The target was an EfeO-type cupredoxin-like domain-containing protein from Chromobacteriaceae.

Target sequence: MRTLLASALMVFAVSSYAADADSFTLNLTDKGFEPASLEVPAGKPFKVMVNNQTKKTAEFESKQLHKEKVVAAGKSVSVSFAALKAGTYNFVDEYNEDKAKGTIVAK

The site consisted mainly of strands and loops and was rich in both acidic and basic side chains. The binder was an antibody Fv with a heavy chain (HC) and a light chain (LC).

Starting design: VH: QVQLVQSGAEVKKPGASVKVSCKASGYTFTYHHLHWVRQAPGQGLEWMGRIKPSTGSTKYAPRLQDRVTMTRDTSTSTVYMELSSLRSEDTAVYYCARLAVEGDPELTYWGQGTTVTVSS VL: DVVMTQSPLSLPVTLGQPASISCKSSQSYVDDDGQQLLNWFQQRPGQSPRRLIYEASKRASGVPDRFSGSGSGTDFTLKISRVEAEDVGVYYCMQKGFGLYTFGQGTRLEIK

Predicted starting complex, target first:
Amino acid sequence: MRTLLASALMVFAVSSYAADADSFTLNLTDKGFEPASLEVPAGKPFKVMVNNQTKKTAEFESKQLHKEKVVAAGKSVSVSFAALKAGTYNFVDEYNEDKAKGTIVAK
Amino acid sequence: QVQLVQSGAEVKKPGASVKVSCKASGYTFTYHHLHWVRQAPGQGLEWMGRIKPSTGSTKYAPRLQDRVTMTRDTSTSTVYMELSSLRSEDTAVYYCARLAVEGDPELTYWGQGTTVTVSS
Amino acid sequence: DVVMTQSPLSLPVTLGQPASISCKSSQSYVDDDGQQLLNWFQQRPGQSPRRLIYEASKRASGVPDRFSGSGSGTDFTLKISRVEAEDVGVYYCMQKGFGLYTFGQGTRLEIK
């Protein structure tokens, strides 16, 4: 008789399904962004969780997408995006441009 | 303690250039942008531009971009602002600042200001 | 170029009374993720500016709770619920967007 546990599992599964459909992750490390090329569905809004795993302040920035978000050392930020046309969109860490750059590829 | 210490007052003639320095201490110099903001007597604040100390990359206010140059020296944790072709309306107090737009006030710091007087 | 317009430019106020300062931008920088990069600065006579409000509505550390900010998009307001003598000075809004920073022209607050 574990009905409460099964109900909690079903609620979690529904929540995970809705959240997972539109969420992606970028990890900023001392070696740069992982992944350096992030694939997303074209024509659908999405979010990217930017995790700053470094000891330095970072700024996720894309001139093409008009996004600027400061991410404190060891912290995370969620960046929301409108639906993109198919294409490749550049981003950088403004504080470490030479090592920390990448692309969002909408397909 | 974060400190931004600027060079001393300058008196210049029209047509000359001025170079103001700002020495940063109390934080990792390459981790934050530094900005220059000026204020003419009896006037408001005017943003002039910013420099990224890590790369030396700059962005300038459109009104000033043809006359302003910002540089940095990472070995001395110092930024410089040079304004050329000076006019009397360039008479102002010039500030360097960390102008963080997010987070705690300790991310926003101002230098003491440098008075530049342009007179014939 | 983005223009930030403050009103009023001169604000005489009676001690203990509220004050309100408007700041309007010619264009919105705020995108869908809602980070309002609008700041309010106070400059007392003969001093460097200090930040009062960041992200449109958040008080900087050490700023009294009689100061509050509100607004989004292009319309922003700074309020002082009860003006004190130490509040005399010039108040500036400042917005960041697309790598540019723009100050309003300032509002001079005086005790009448």

Residues are numbered sequentially along each chain, and those without an HC or LC label belong to the target. All structures, and the effect of every edit on binding, were computed rather than measured.

## Trial 1: LC positions 98 and 99

LC Phe98Arg/Gly99His was disfavored by the calculation relative to the starting design, which remained the running best. The edits replaced an aromatic ring in CDR-L3 with a positive charge and the adjacent glycine with a much bulkier residue. Neither design could be placed reliably on the target, so contacts could not explain the result.

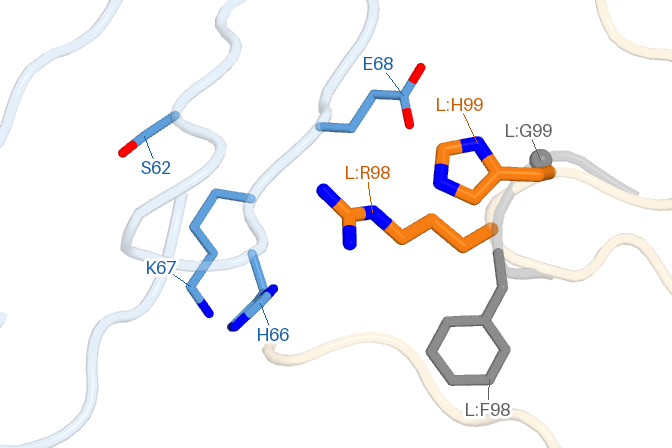
LC Phe98Arg/Gly99His near target Ser62, His66, Lys67 and Glu68, with the old binder laid onto the new pose, old side chains in gray, new ones in orange and target residues in blue. In every panel, a dashed line is a polar contact in that particular model; a bond that most other predictions lack is treated as absent in the text.

## Trial 2: HC position 52

HC Lys52Asn was predicted to improve binding and became the running best. The lysine design had no dependable pose, whereas the new CDR-H2 asparagine formed a hydrogen bond with the backbone of Tyr95. A neutral amide probably suited this target loop better than a long, positively charged side chain.

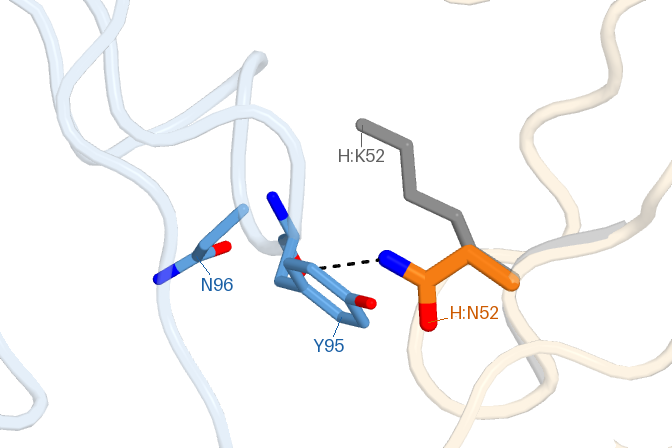
HC Lys52Asn beside target Tyr95 and Asn96, with the old binder superimposed on the new pose.

## Trial 3: HC position 54 and LC position 97

HC Ser54Asp/LC Gly97Arg was predicted to stabilize the complex substantially, and both edits were carried forward. In CDR-H2, HC Ser54 had only grazed Lys56, while the aspartate formed salt bridges with Lys56 and Lys99. In CDR-L3, the faint contact of LC Gly97 with Glu68 became a salt bridge from the arginine.

Elsewhere, HC His33 gained a hydrogen bond to the Tyr95 backbone, and HC Lys59 paired with Glu94 and Glu97. Salt bridges from HC Arg50 to Glu97 and from LC Lys96 to Glu68 were lost, as was a backbone hydrogen bond between LC Asp31 and His66. Matching the local target charges probably drove the gain, but neither edit was tested alone.

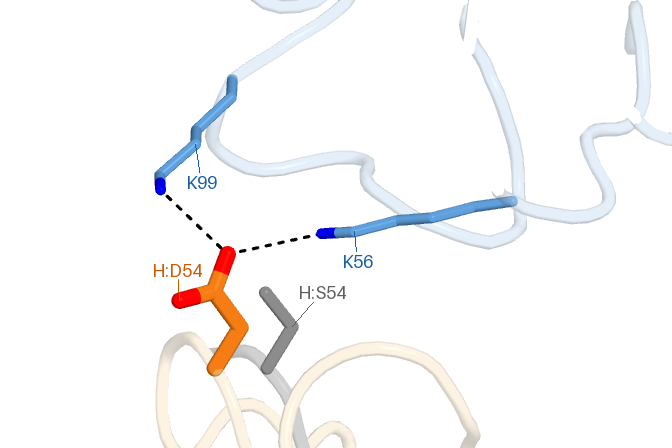
HC Ser54Asp with target Lys56 and Lys99.

## Trial 4: HC position 33

HC His33Ile was strongly disfavored by the calculation and was not kept. The CDR-H1 histidine had both rested against Tyr95 and hydrogen-bonded to its backbone. Isoleucine, which has no polar side-chain atom, kept only the packing. HC Asp54 also lost its bridge to Lys99, and LC Gln35 its contact with Val70, although HC Arg50 gained a bond to the Glu94 backbone. The histidine's hydrogen bond may therefore have helped align the wider interface.

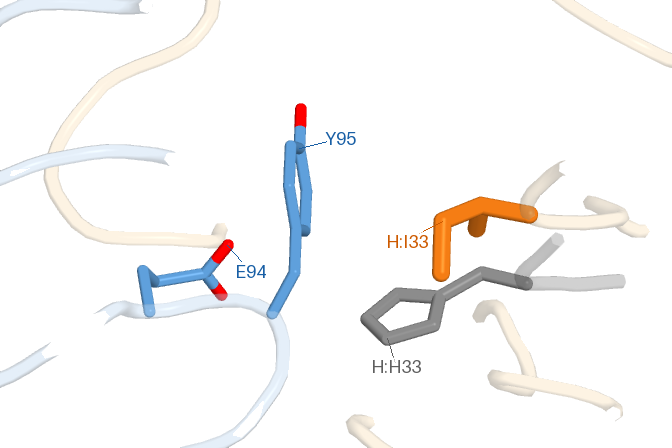
HC His33Ile next to target Glu94 and Tyr95.

## Trial 5: HC position 31

HC Tyr31Gln left predicted binding about the same, and the running best stood. Glutamine lay against Lys56 as the tyrosine had, suggesting that this CDR-H1 contact did not require an aromatic ring. An added hydrogen bond from LC Arg97 to His66 brought no evident advantage.

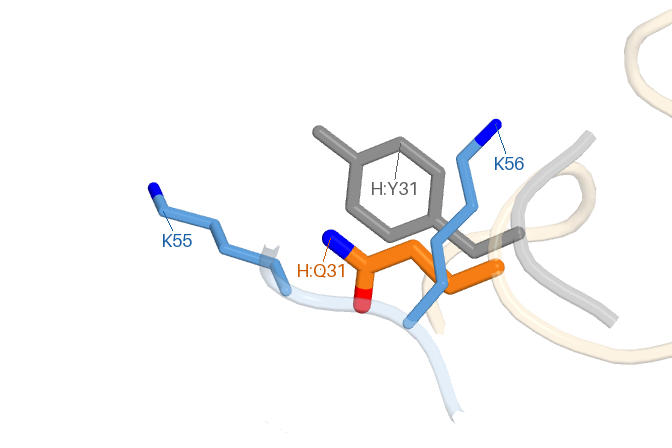
HC Tyr31Gln with target Lys55 and Lys56.

## Trial 6: LC positions 97 and 98

LC Arg97Glu/Phe98Asn was predicted to impair binding severely and was discarded. The charge reversal removed the salt bridge with Glu68 and left an acid in marginal contact with another acid. LC Asn98 kept the hydrogen bond from its backbone to Glu68, but lost the phenylalanine's packing against Glu61, Lys63, His66 and Glu68. Both the charge mismatch and the missing ring could have contributed, and their effects were not separated.

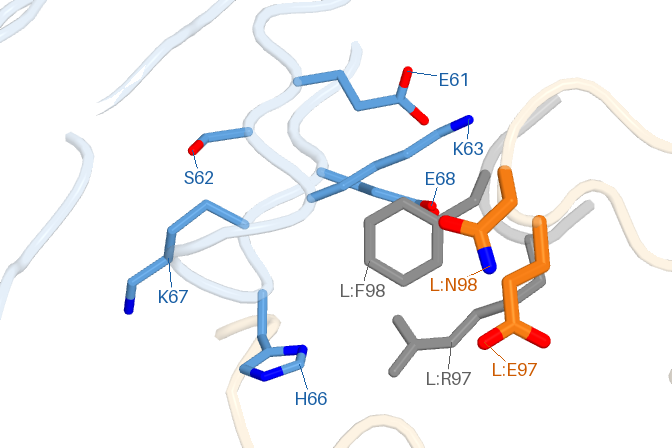
LC Arg97Glu/Phe98Asn among target Glu61, Ser62, Lys63, His66, Lys67 and Glu68.

## Trial 7: HC position 102

The calculation favored HC Glu102Val, which entered the running best. The CDR-H3 glutamate had hydrogen-bonded to Thr57 and leaned on Val70. Valine kept only the Val70 contact, and a hydrogen bond from the LC Asp33 backbone to Lys69 also disappeared. The contacts alone thus did not explain the gain. One possibility is that a small hydrophobic residue beside Val70 avoided the cost of stripping water from a carboxylate.

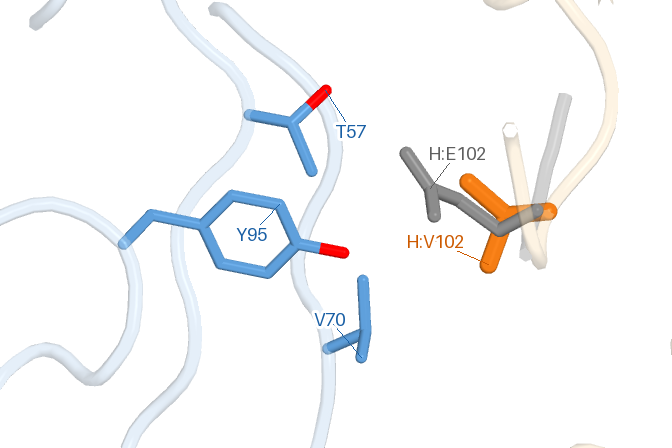
HC Glu102Val near target Thr57, Val70 and Tyr95.

## Trial 8: LC positions 29 and 32

LC Tyr29Arg/Asp32Thr was roughly neutral in the calculation and was not adopted. Both CDR-L1 positions made only glancing contacts, which shifted from Glu68 to His66 for the first and from Lys67 to Glu68 and Lys69 for the second. LC Asp33 gained a salt bridge and a backbone hydrogen bond with Lys69, while LC Phe98 lost its packing against Lys67. These changes may have been minor or may have offset one another.

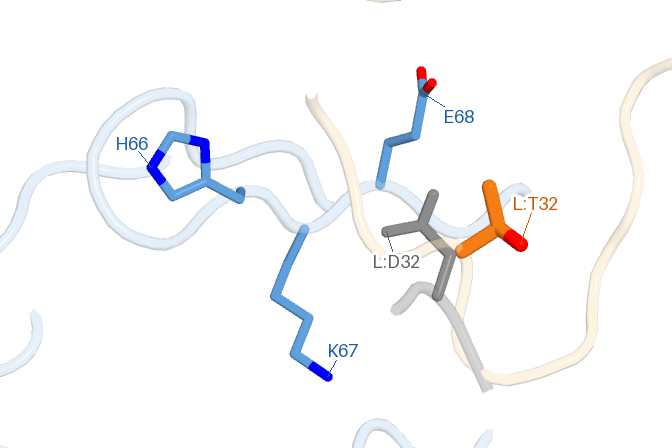
LC Asp32Thr with target His66, Lys67 and Glu68.

## Trial 9: HC position 52 and LC position 98

HC Asn52Gln/LC Phe98Tyr was predicted to preserve binding, leaving the running best unchanged. The longer amide at HC position 52 exchanged the hydrogen bond to the Tyr95 backbone for one to Asn96. LC Tyr98 still covered Glu61, Lys63 and Glu68 and kept its backbone bond to Glu68, though it no longer packed against His66 or Lys67. A close approach between the like charges of HC Lys59 and target Lys63 was also relieved. Conserving the amide and the ring probably made the pair tolerable.

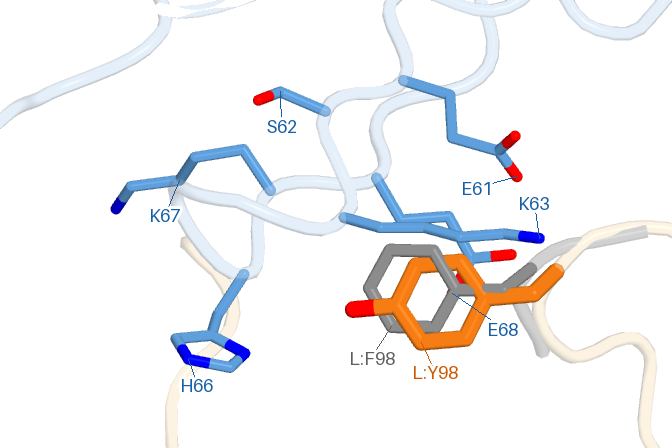
LC Phe98Tyr among target Glu61, Ser62, Lys63, His66, Lys67 and Glu68.

## Trial 10: HC position 31

HC Tyr31Asp made little difference to the predicted stability of the complex, so tyrosine was retained. The ring had contacted Lys55 and Lys56, whereas aspartate contacted only Lys56 and formed no salt bridge with it. New interactions linked HC Arg50 to Glu97, HC Thr55 to Asp98 and the LC Asp33 backbone to Lys69, without net benefit. Simply placing an acid near lysines appeared insufficient.

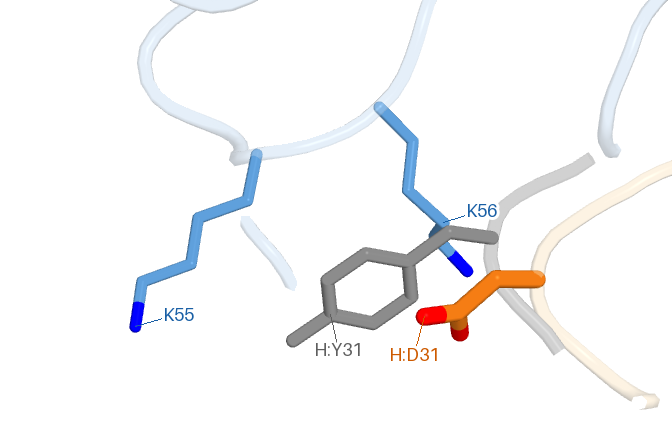
HC Tyr31Asp beside target Lys55 and Lys56.

## Trial 11: LC position 33

LC Asp33Asn was neither favored nor disfavored by the calculation and was not carried forward. The CDR-L1 aspartate had lain against Lys69 and hydrogen-bonded to the side chain and backbone of Ser80. Asparagine instead bonded to Lys69 through its own backbone, which suggested that the Ser80 contacts were replaceable.

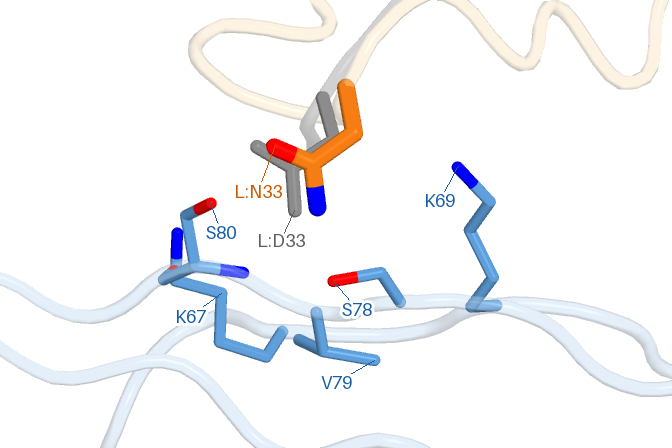
LC Asp33Asn with target Lys67, Lys69, Ser78, Val79 and Ser80.

## Trial 12: LC position 32

With LC Asp32Arg, predicted binding was essentially unchanged, and the running best stood. The aspartate had merely brushed Lys67, and the arginine found no consistent partner. LC Asp33 gained a backbone hydrogen bond to Lys69. Tolerance of a full charge reversal was consistent with a position at the rim of the interface.

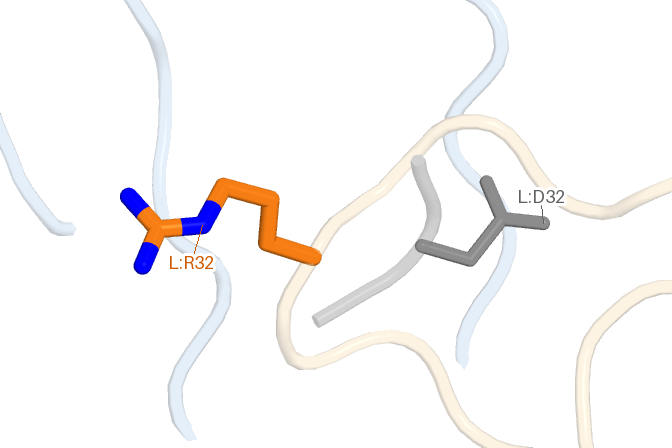
LC Asp32Arg, with the old binder laid onto the new pose and no target residue near enough to draw.

## Trial 13: HC position 101

HC Val101Tyr was predicted to destabilize the complex and was rejected. The CDR-H3 valine had sat against Val70, but tyrosine only skimmed Thr57 and Tyr95. HC Val102 also lost contact with Val70, and HC Tyr31 with Lys55. A salt bridge from HC Arg50 to Glu97 and new contacts from HC Thr55 to Asp98 did not compensate. The larger ring probably could not fit the valine's place and disturbed the hydrophobic cluster around Val70.

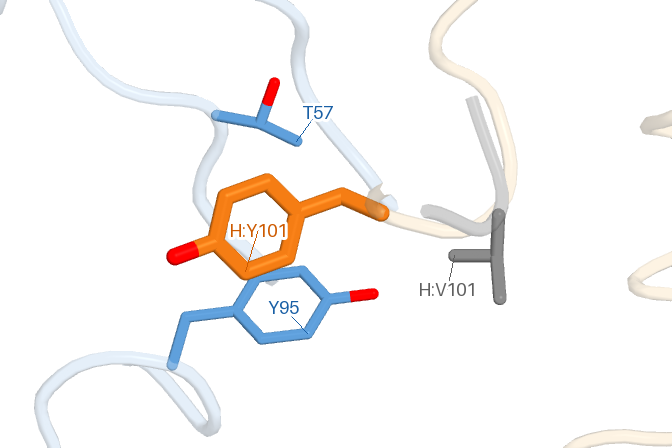
HC Val101Tyr near target Thr57 and Tyr95, with the old binder superimposed on the new pose.

## Trial 14: LC position 99

The calculation strongly disfavored LC Gly99Leu, and glycine stayed. This CDR-L3 residue had made only light contact with Glu61 and Glu94, whereas leucine packed against Glu94. HC Ser57 gained a hydrogen bond to Glu97, and LC Lys96 a salt bridge with Glu68. However, HC His33 lost its bond to the Tyr95 backbone, and Lys99 lost both its bridge to HC Asp54 and its packing with HC Thr55. The added bulk may have shifted the target away from these heavy-chain partners.

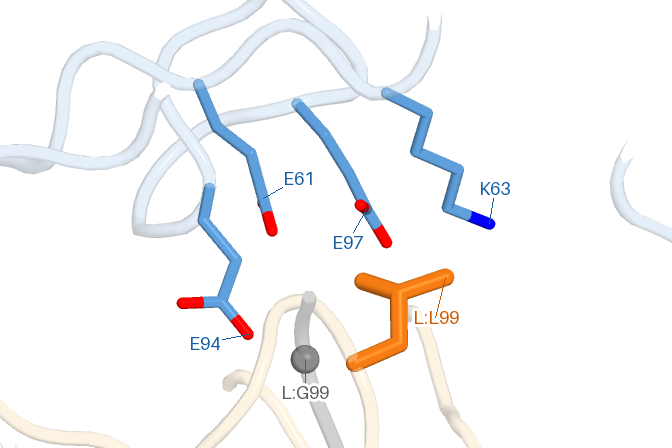
LC Gly99Leu near target Glu61, Lys63, Glu94 and Glu97, with the old binder laid onto the new pose.

## Trial 15: LC position 31

LC Asp31Thr had no appreciable effect on predicted binding and was not kept. Both side chains made only marginal contact with Lys67, so the negative charge at this CDR-L1 position appeared to contribute little.

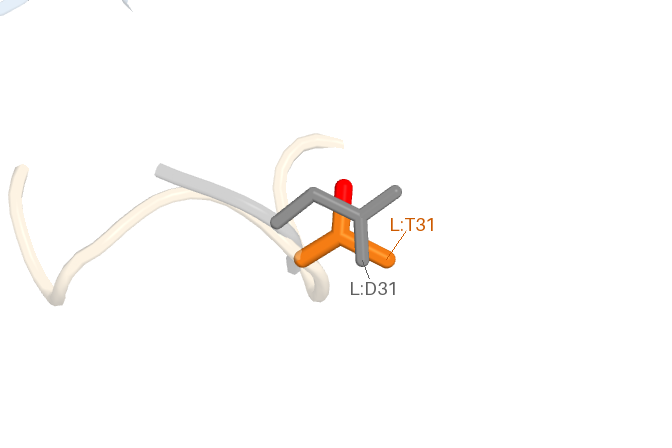
LC Asp31Thr, with no target residue close enough to be shown.

## Trial 16: HC positions 50 and 55

HC Arg50Leu/Thr55Tyr was predicted to destabilize the complex greatly, and neither CDR-H2 edit was retained. Leucine gave up the arginine's salt bridge with Glu94 and made no lasting target contact. Tyrosine kept the threonine's packing against Lys99 and also reached Asn96, but HC Asp54 lost its bridge to Lys99. The lost charge pairs probably outweighed both the added packing and the separation of HC Lys59 from the like-charged Lys63, although neither edit could be blamed individually.

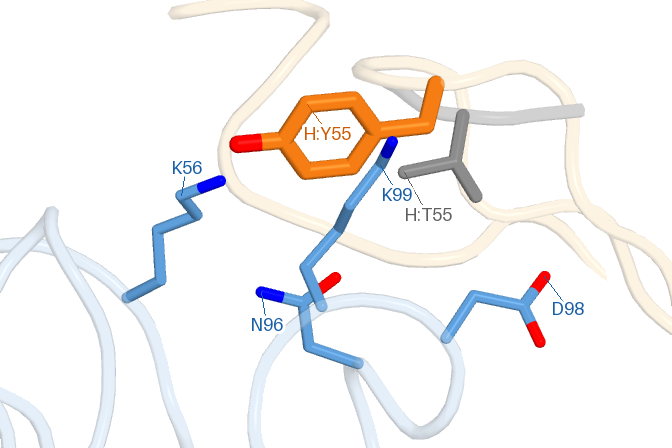
HC Thr55Tyr with target Lys56, Asn96, Asp98 and Lys99.

## The best design and what the predictions favored

The best design overall came from trial 7. It carried HC Lys52Asn/Ser54Asp/Glu102Val and LC Gly97Arg, had a confidently modelled interface, and was predicted to bind far better than the starting design.

Final design: VH: QVQLVQSGAEVKKPGASVKVSCKASGYTFTYHHLHWVRQAPGQGLEWMGRINPDTGSTKYAPRLQDRVTMTRDTSTSTVYMELSSLRSEDTAVYYCARLAVVGDPELTYWGQGTTVTVSS VL: DVVMTQSPLSLPVTLGQPASISCKSSQSYVDDDGQQLLNWFQQRPGQSPRRLIYEASKRASGVPDRFSGSGSGTDFTLKISRVEAEDVGVYYCMQKRFGLYTFGQGTRLEIK

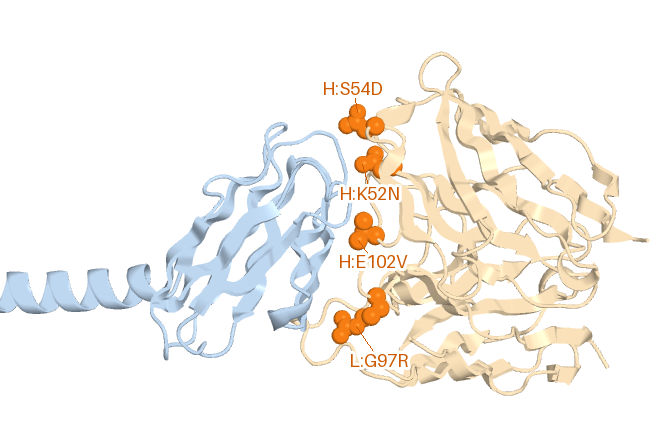
The whole final complex, with the target in pale blue, the binder in pale orange and side chains that differ from the start as orange spheres.

The predictions favored charges matched to each part of the site: an acid at HC 54 for Lys56 and Lys99, and a basic residue at LC 97 for Glu68. HC Arg50, HC Lys59 and LC Lys96 supplied further positive charge around Glu94. The Tyr95 loop was best served by hydrogen-bonding side chains, namely histidine at HC 33 and a neutral amide at HC 52. Val70 suited compact hydrophobic residues at HC 101 and 102, supported by LC Gln35 and LC Leu37. An aromatic ring at LC 98 covered the surface around Glu61, Lys63 and Glu68, although that position was never edited alone.

The predictions argued against lysine at HC 52, glutamate at HC 102, loss of the polar ring at HC 33, and added bulk at LC 99 or HC 101. Paired edits that removed HC Arg50 or LC Arg97 were also strongly disfavored. HC 31 and the tested CDR-L1 positions accepted other side chains, but none of those tried offered a predicted gain.